The target was a bacterial MaoC-like domain-containing protein. Its binding site lay mostly on loops, with exposed hydrophobic side chains bordered by charged ones.

Target sequence: MQFSELKIGMKDSISKTITETDIILFAGITTDVNPAHINEEYAKTTMFKHRIAHGMLGAGLISAVLGTRLPGEGSIYLGQELKFLAPVYAEDTITATVEIIELIPEKNRVILKTICTNQNGIEVIAGKATLMKK

The starting design was a 70-residue, three-helix minibinder: GYTRAELEEMFRDAQGFLKRTIYIFKARPKKRSKKDVAYGEAFLRELQDNKDEYFKDPDLFLEFLKQMEQ

Predicted structure:
């Protein structure tokens, strides 16, 4: 898909069930071993009551939609604003959805609203992405 | 210090976060616990009941927010 084919209001999404294995692998590759993600005895004492996924793990699904679907391959990921709105637990199914909200043709820039929702429709991540597309 | 607009945004963000977290607790049928819901609701009540105090004393508000964060 080329820049000239992009239109405001275009949407795409992907959906993935987050597993304990995903969380452990993410901790290992990022070195984010905060006990809130990996130590259940610690997590029991927090307001979350169980281990939670890293916020950035969920945000990774936004990157997947942008890079593989809309605007898709050949996009350059320039920036991302994120708010983490609710916890994500193992076995939650997260849907990352992106929507084009602005186009800047003279700079080949695409600006997208980006959200993640869980299986119950609760927004767990909100934000905005800026990409360049030829 | 914080402006009133900044404090209002922080308050709305905290309130929204607590409401979504409580809903997540209620929506988990196998692991749903009356204690977990009550705990989350106590946090929400404390936030709502102390809004004026937190706006007068932002350091106190920041202490409350630290208890919410991971």
């Amino acid at each position: 898909m080329q820049f000239s084919e992009l239109k405001i209001g275009m949407k795409d999404s992907i959906s993935k069930t987050i597993t304990e294995t995903d969380i452990i692998l993410f901790a290992g590759i990022t070195t984010d071993v905060n006990p809130a993600h990996i130590n259940e005895e610690y997590a029991k004492t927090t307001m979350f009551k169980h281990r939670i996924a890293h916020g950035m793990l969920g945000a990774g699904l936004i990157s997947a939609v942008l890079g593989t679907r809309l605007p898709g391959e050949g996009s350059i990921y320039l920036g991302q604003e994120l708010k983490f709105l609710a916890p994500v637990y193992a076995e939650d199914t997260i849907t990352a959805t992106v929507e084009i909200i602005e186009l800047i043709p003279e700079k080949n820039r695409v600006i997208l609203k980006t959200i993640c929702t869980n299986q119950n429709g609760i927004e767990v991540i909100a934000g905005k992405a800026t990409l360049m597309k030829k | 210090g914080y402006t009133r607009a900044e404090l209002e945004e922080m308050f709305r963000d905290a309130q929204g976060f607590l409401k979504r977290t409580i809903y997540i607790f209620k929506a988990r049928p196998k692991k749903r616990s009356k204690k977990d819901v009550a705990y989350g609701e106590a946090f929400l009540r404390e936030l709502q009941d102390n809004k004026d105090e937190y706006f007068k004393d932002p350091d106190l508000f920041l202490e409350f927010l630290k208890q919410m964060e991971q």

All structures here were computed, and the variants were ranked by prediction rather than by measured affinity.

At the start, binder helix 1 made most of the contacts. Its E9 and D13 formed salt bridges with target K83, and its R20 hydrogen-bonded to the backbone of target L85. Binder F17, T21, I24 and F25 covered a patch that included target M47, F48, A86, P87 and Y89, while helices 2 and 3 reached target M47 through Y39 and M68. Each variant mutated the best binder so far, called the parent sequence.

The F17M variant was predicted to bind more strongly than the starting design. In helix 1, methionine kept the ring's contacts with target F48, L85 and A86 but gave up M47. Binder D36 traded packing on target K49 for a hydrogen bond to H50, and binder Y39 gained hydrogen bonds to the target backbone at K44 and T45. A flexible side chain may have let helix 2 settle differently. F17M was carried forward.

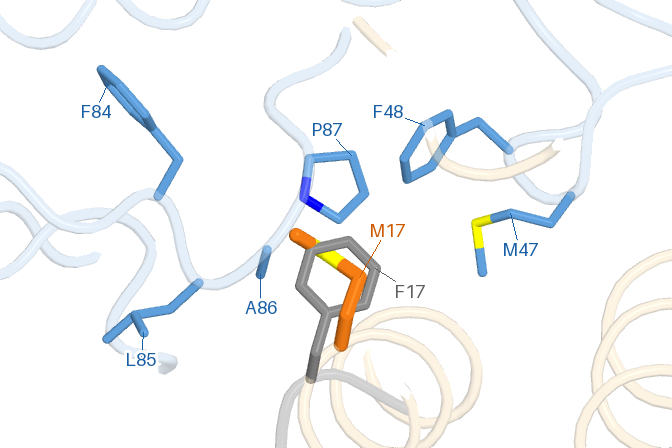
F17M beside target M47, F48, L85 and A86, with the old side chain gray, the new one orange and target residues blue. Here and below, any dashes link polar atoms that lie close in one sampled model; the text goes by what most predictions agree on, which may be fewer bonds.

Relative to the parent sequence, R32F was expected to bind better. Arginine in this binder loop had only grazed target H50, whereas phenylalanine lay against K49, H50 and Y89, a surface whose rings and lysine methylenes plausibly suited an aromatic group. New hydrogen bonds joined binder R28 to the target A90 backbone and the binder K31 backbone to target H50, which lost its bond to binder D36. R32F was kept.

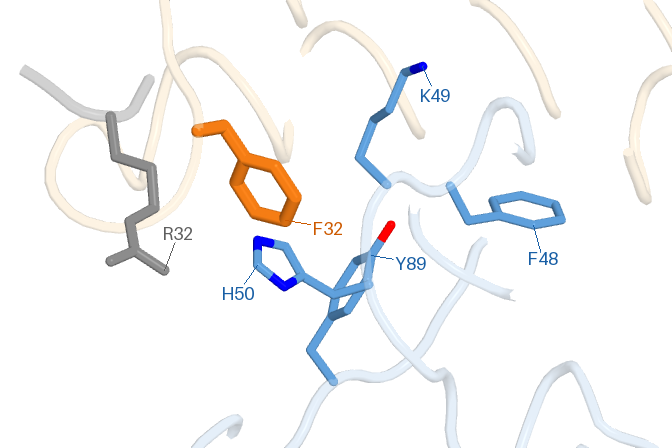
R32F with target K49, H50 and Y89.

For F32V, the computed verdict was a large destabilization of binding. Valine hardly reached target H50 and lost K49 and Y89, while binder R28 and K31 also shed contacts. Hydrophobicity alone seemed insufficient without the ring's reach and flat face.

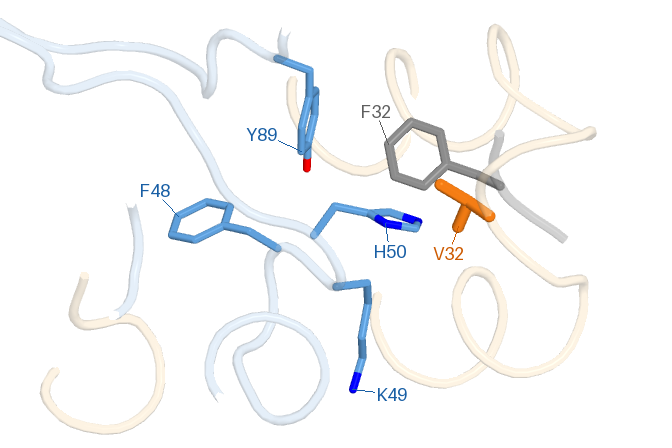
F32V with target K49, H50 and Y89.

The modelled interaction of the R28Y variant lost strength against the parent sequence. The loop arginine had hydrogen-bonded to the target A90 backbone and formed a salt bridge with D92. Tyrosine instead lay against target Q119 and hydrogen-bonded to it, apparently a poor exchange for the charge pair.

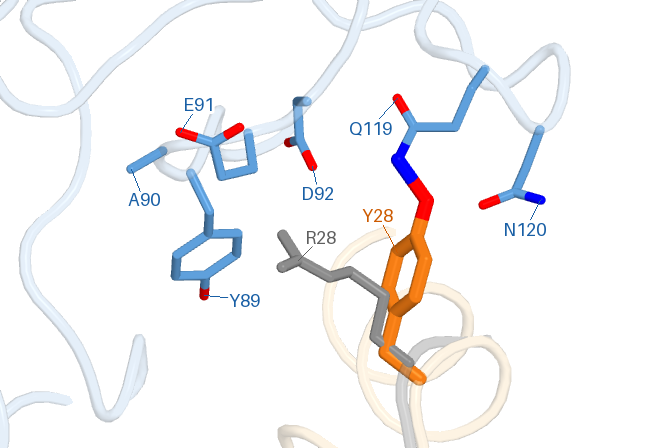
R28Y among target A90, D92 and Q119.

With D36W, predicted binding was far weaker than that of the parent sequence. Both residues met target K49 from helix 2, but binder F25 lost target K49, binder K31 lost target Y89, and binder R28 lost its hydrogen bond to target A90. The bulky indole may have unseated its neighbors.

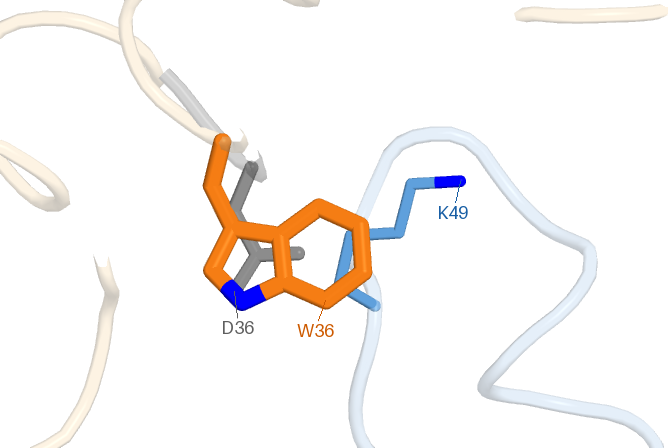
D36W next to target K49.

Compared with the parent sequence, Q70K was expected to bind about equally. The binder's terminal glutamine had skimmed target Y42, T45 and T46, and lysine rested on A36 and I52 instead. A chain end may be too mobile to profit from such contacts, and the mutation was not kept.

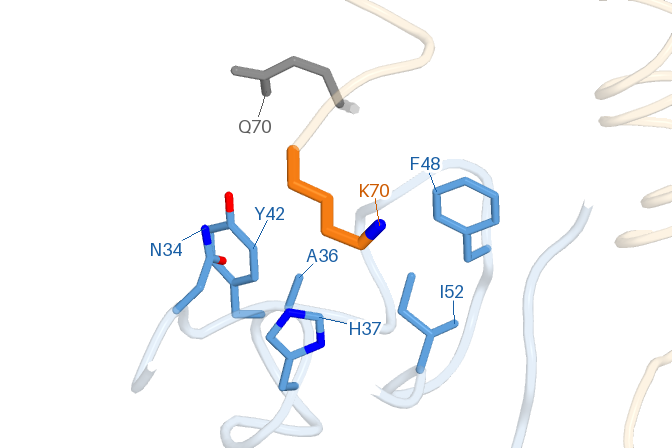
Q70K near target A36, Y42 and I52, with the old binder superposed on the new pose.

The reversion M17F was computed to stabilize binding. Phenylalanine retained target F48, L85 and A86 and added P87, although binder T21 lost target M47. Methionine had been preferred before R32F was present, so the better residue here appeared to depend on how the loop seated the binder. F17 returned to the parent sequence.

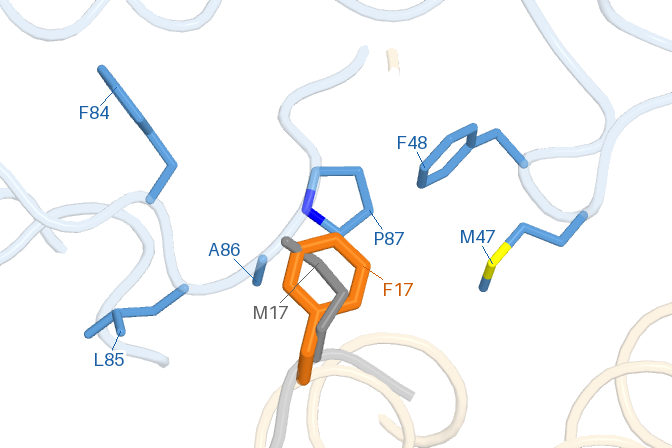
M17F against target F48, L85, A86 and P87.

With R20Y and Y39W together, the modelled interaction lost much of its strength. In helix 1, tyrosine preserved arginine's packing on target L85, A86 and I122, but not its hydrogen bond to the L85 backbone. In helix 2, tryptophan still met target M47 and K49, but binder F43 came away from M47. Either the missing bond or crowding could have been responsible.

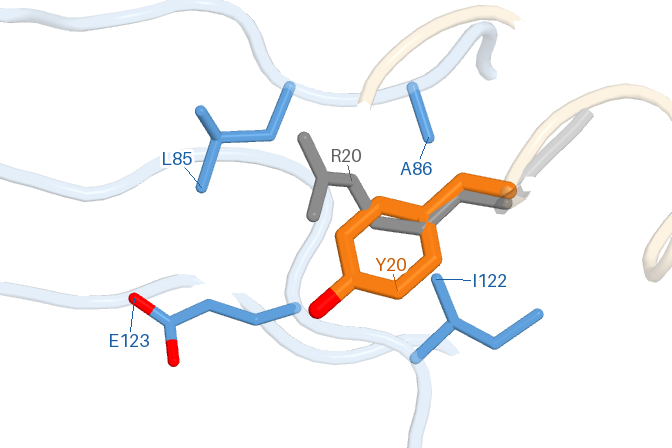
R20Y beside target L85, A86 and I122.

The variant carrying Y23A and F25W had predicted binding on par with the parent sequence. In helix 1, alanine gave up target N120 and most contact with I122. Tryptophan kept target F48 and K49, added M47 and Y89, and hydrogen-bonded to Y89. Gains and losses may have cancelled, or both may have mattered little. Neither mutation was retained.

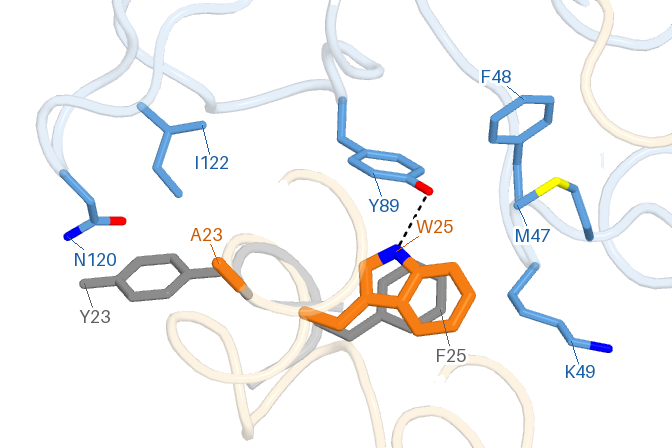
F25W and Y23A with target M47, F48, Y89, N120 and I122.

Relative to the parent sequence, Q70Y was predicted to bind much the same. Glutamine touched target I52 in this comparison, and tyrosine added H37 and F48. Extra packing at the terminus again seemed to count for little, so Q70 stayed.

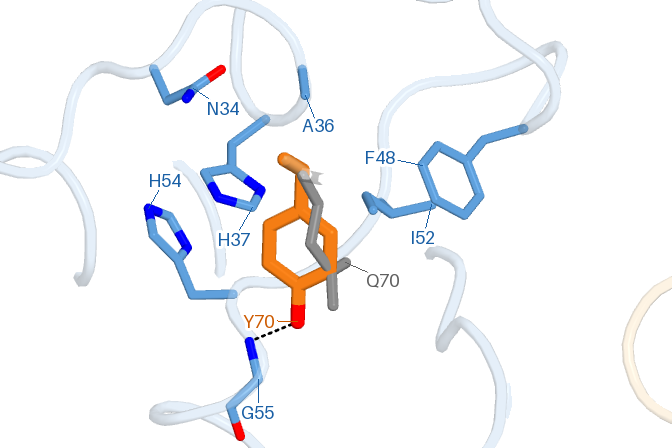
Q70Y near target H37, F48 and I52.

E69D was computed to be neutral for binding and was not adopted. Glutamate in the binder's tail had only brushed target F48, and the shorter aspartate made no lasting contact, so there was probably little to lose.

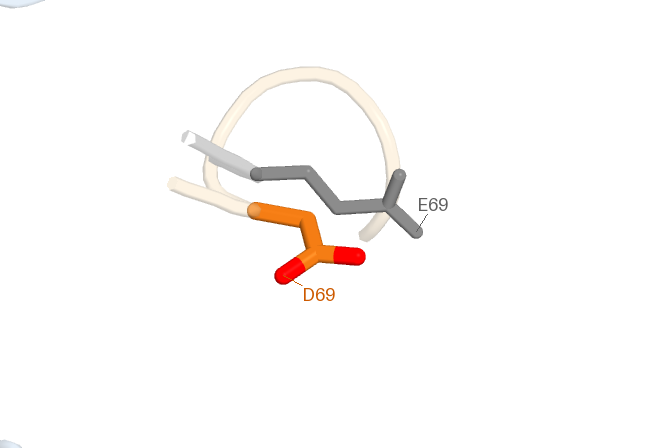
E69D, with no target residue close enough to be drawn.

With F43L and M68L, the modelled interaction gained strength over the parent sequence. These positions, in helices 2 and 3, pressed against target M47 both before and after, and binder F25 lost target K49, so the contacts did not explain the gain. Leucine may have fitted better around the methionine, but neither mutation was tested alone. Both were carried forward.

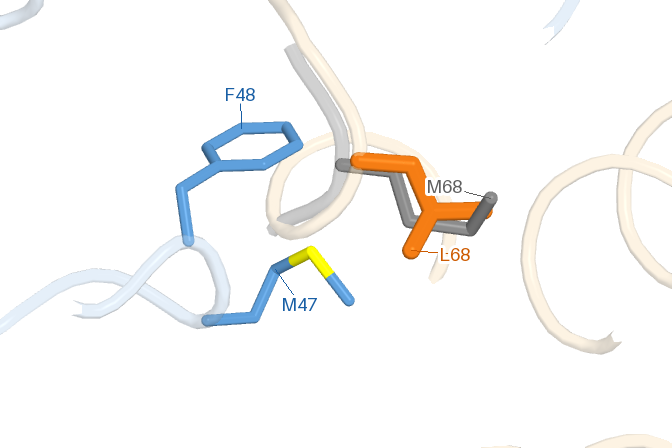
M68L beside target M47 and F48.

For Y23A alone, predicted binding matched that of the new parent sequence. Removing the ring again cost target N120 and most contact with I122, which binder I24 now picked up. The tyrosine thus looked dispensable, suggesting that F25W had also contributed little earlier. The parent sequence was unchanged.

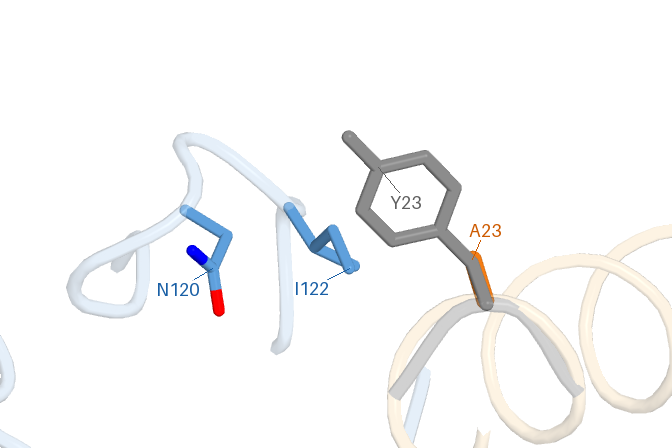
Y23A with target N120 and I122.

Against the parent sequence, D36E was expected to bind equally well. Both acids lay against target K49, and an extra methylene seemed tolerable with the negative charge preserved beside the lysine. D36 was retained.

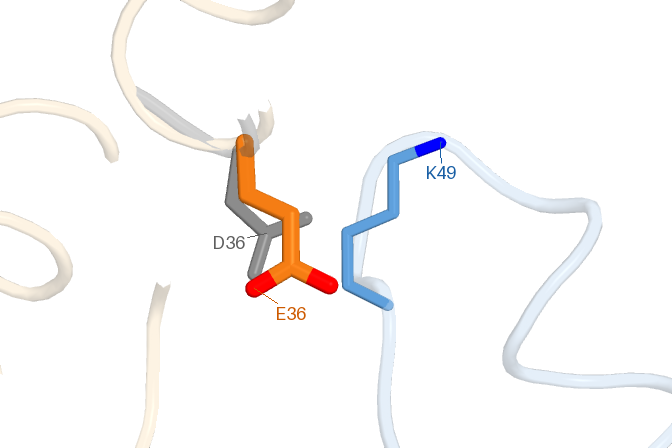
D36E next to target K49.

The pairing of I24N and F25V was computed to be strongly destabilizing for binding. Asparagine exchanged isoleucine's packing on target P87 and Y89 for a hydrogen bond to N118, and valine fell short of target F48. The polar contact probably could not repay this loss of hydrophobic cover from helix 1, though each mutation's share was unresolved.

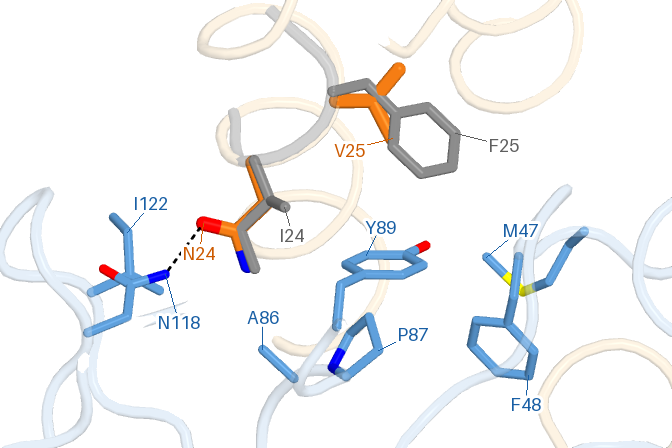
I24N and F25V with target F48, P87, Y89 and N118.

With F32W and L43V, the modelled interaction weakened greatly. Tryptophan kept the loop's packing on target K49, H50 and Y89, but binder K31 lost its backbone hydrogen bond to target H50 and its contact with Y89. Valine in helix 2 no longer reached target M47. An oversized ring, an undersized aliphatic group or both could have caused the drop.

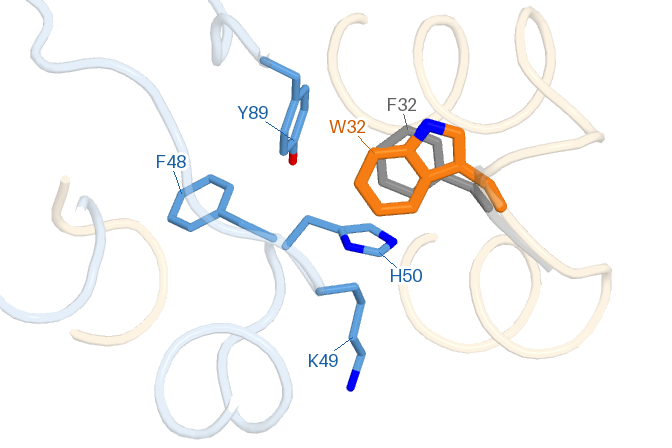
F32W against target K49, H50 and Y89.

The Y23I variant's predicted binding was level with that of the parent sequence. Isoleucine held target I122 but lost N120, and binder I24 also reached I122. As with alanine, this suggested a permissive edge position, and the mutation was not kept.

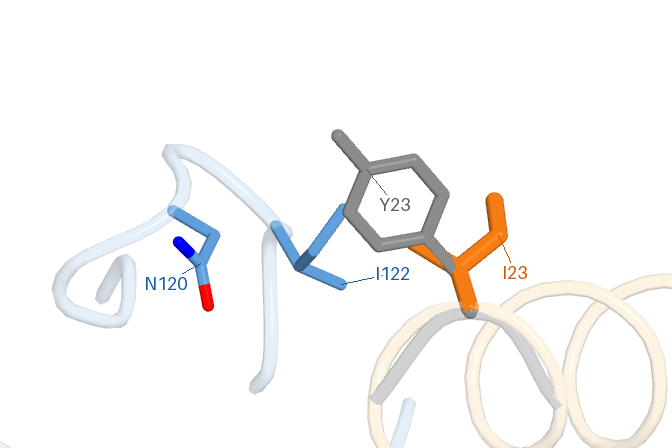
Y23I with target N120 and I122.

Compared with the parent sequence, Q70P was expected to bind no differently. Proline kept target I52 and added F48, consistent with a terminus indifferent to its side chain. It was not carried forward.

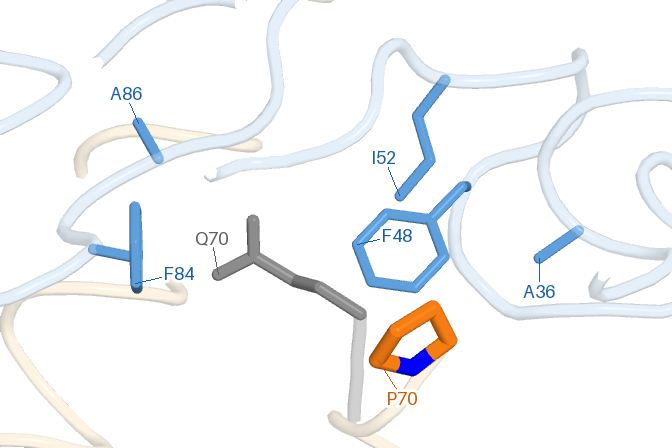
Q70P near target F48 and I52.

For T21I with D36H, the computed verdict was a large destabilization of binding. In helix 1, isoleucine kept target M47 and P87 and added F48, while binder F25 shifted from target F48 to K49. Histidine in helix 2 still touched target K49 but lacked the negative charge. Displacement of F25 and loss of the acid were both plausible causes.

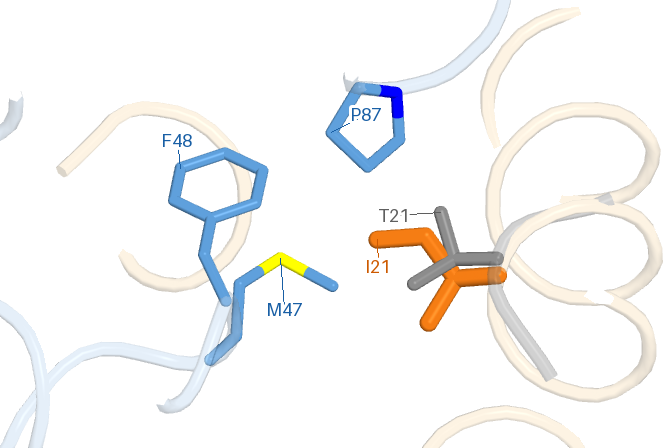
T21I among target M47, F48 and P87.

The best design overall carried R32F, F43L and M68L, and was predicted to bind far better than the start, with a confidently modelled interface.

Its sequence was: GYTRAELEEMFRDAQGFLKRTIYIFKARPKKFSKKDVAYGEALLRELQDNKDEYFKDPDLFLEFLKQLEQ

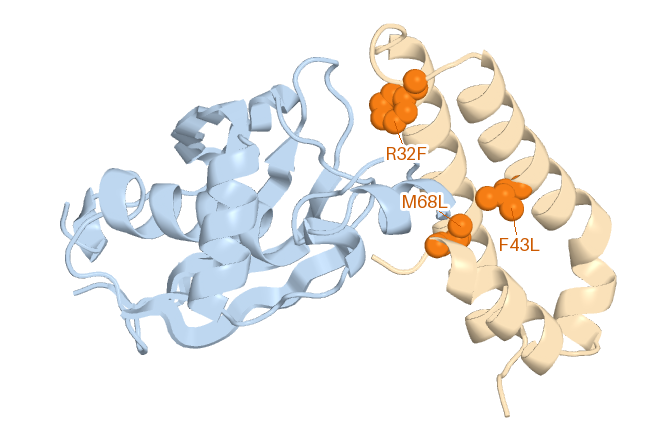
The final complex, with the target pale blue, the binder pale orange and side chains that differ from the start as orange spheres.

The predictions favored a binder whose helix 1 laid hydrophobic side chains, F17, I24 and F25, across target F48, L85, A86, P87 and Y89, with the small T21 among them. They favored phenylalanine at binder position 32 against target K49, H50 and Y89, and leucines at 43 and 68, taken as a pair, around target M47. Polar contacts framed this core: binder E9 and D13 met target K83, binder R20 the target L85 backbone, binder R28 target A90 and D92, and the binder K31 backbone target H50. Either acid served at binder position 36.

Binder positions 23, 69 and 70 tolerated change without predicted benefit. The clearest things to avoid were valine at 32, tyrosine at 28 and tryptophan at 36. Also disfavored, though only tested in pairs, were larger aromatics at 20 and 39, polar or short residues at 24 and 25, F32W with L43V, and T21I with D36H. Overall, the predictions favored side chains that filled their own patch without disturbing their neighbors' contacts.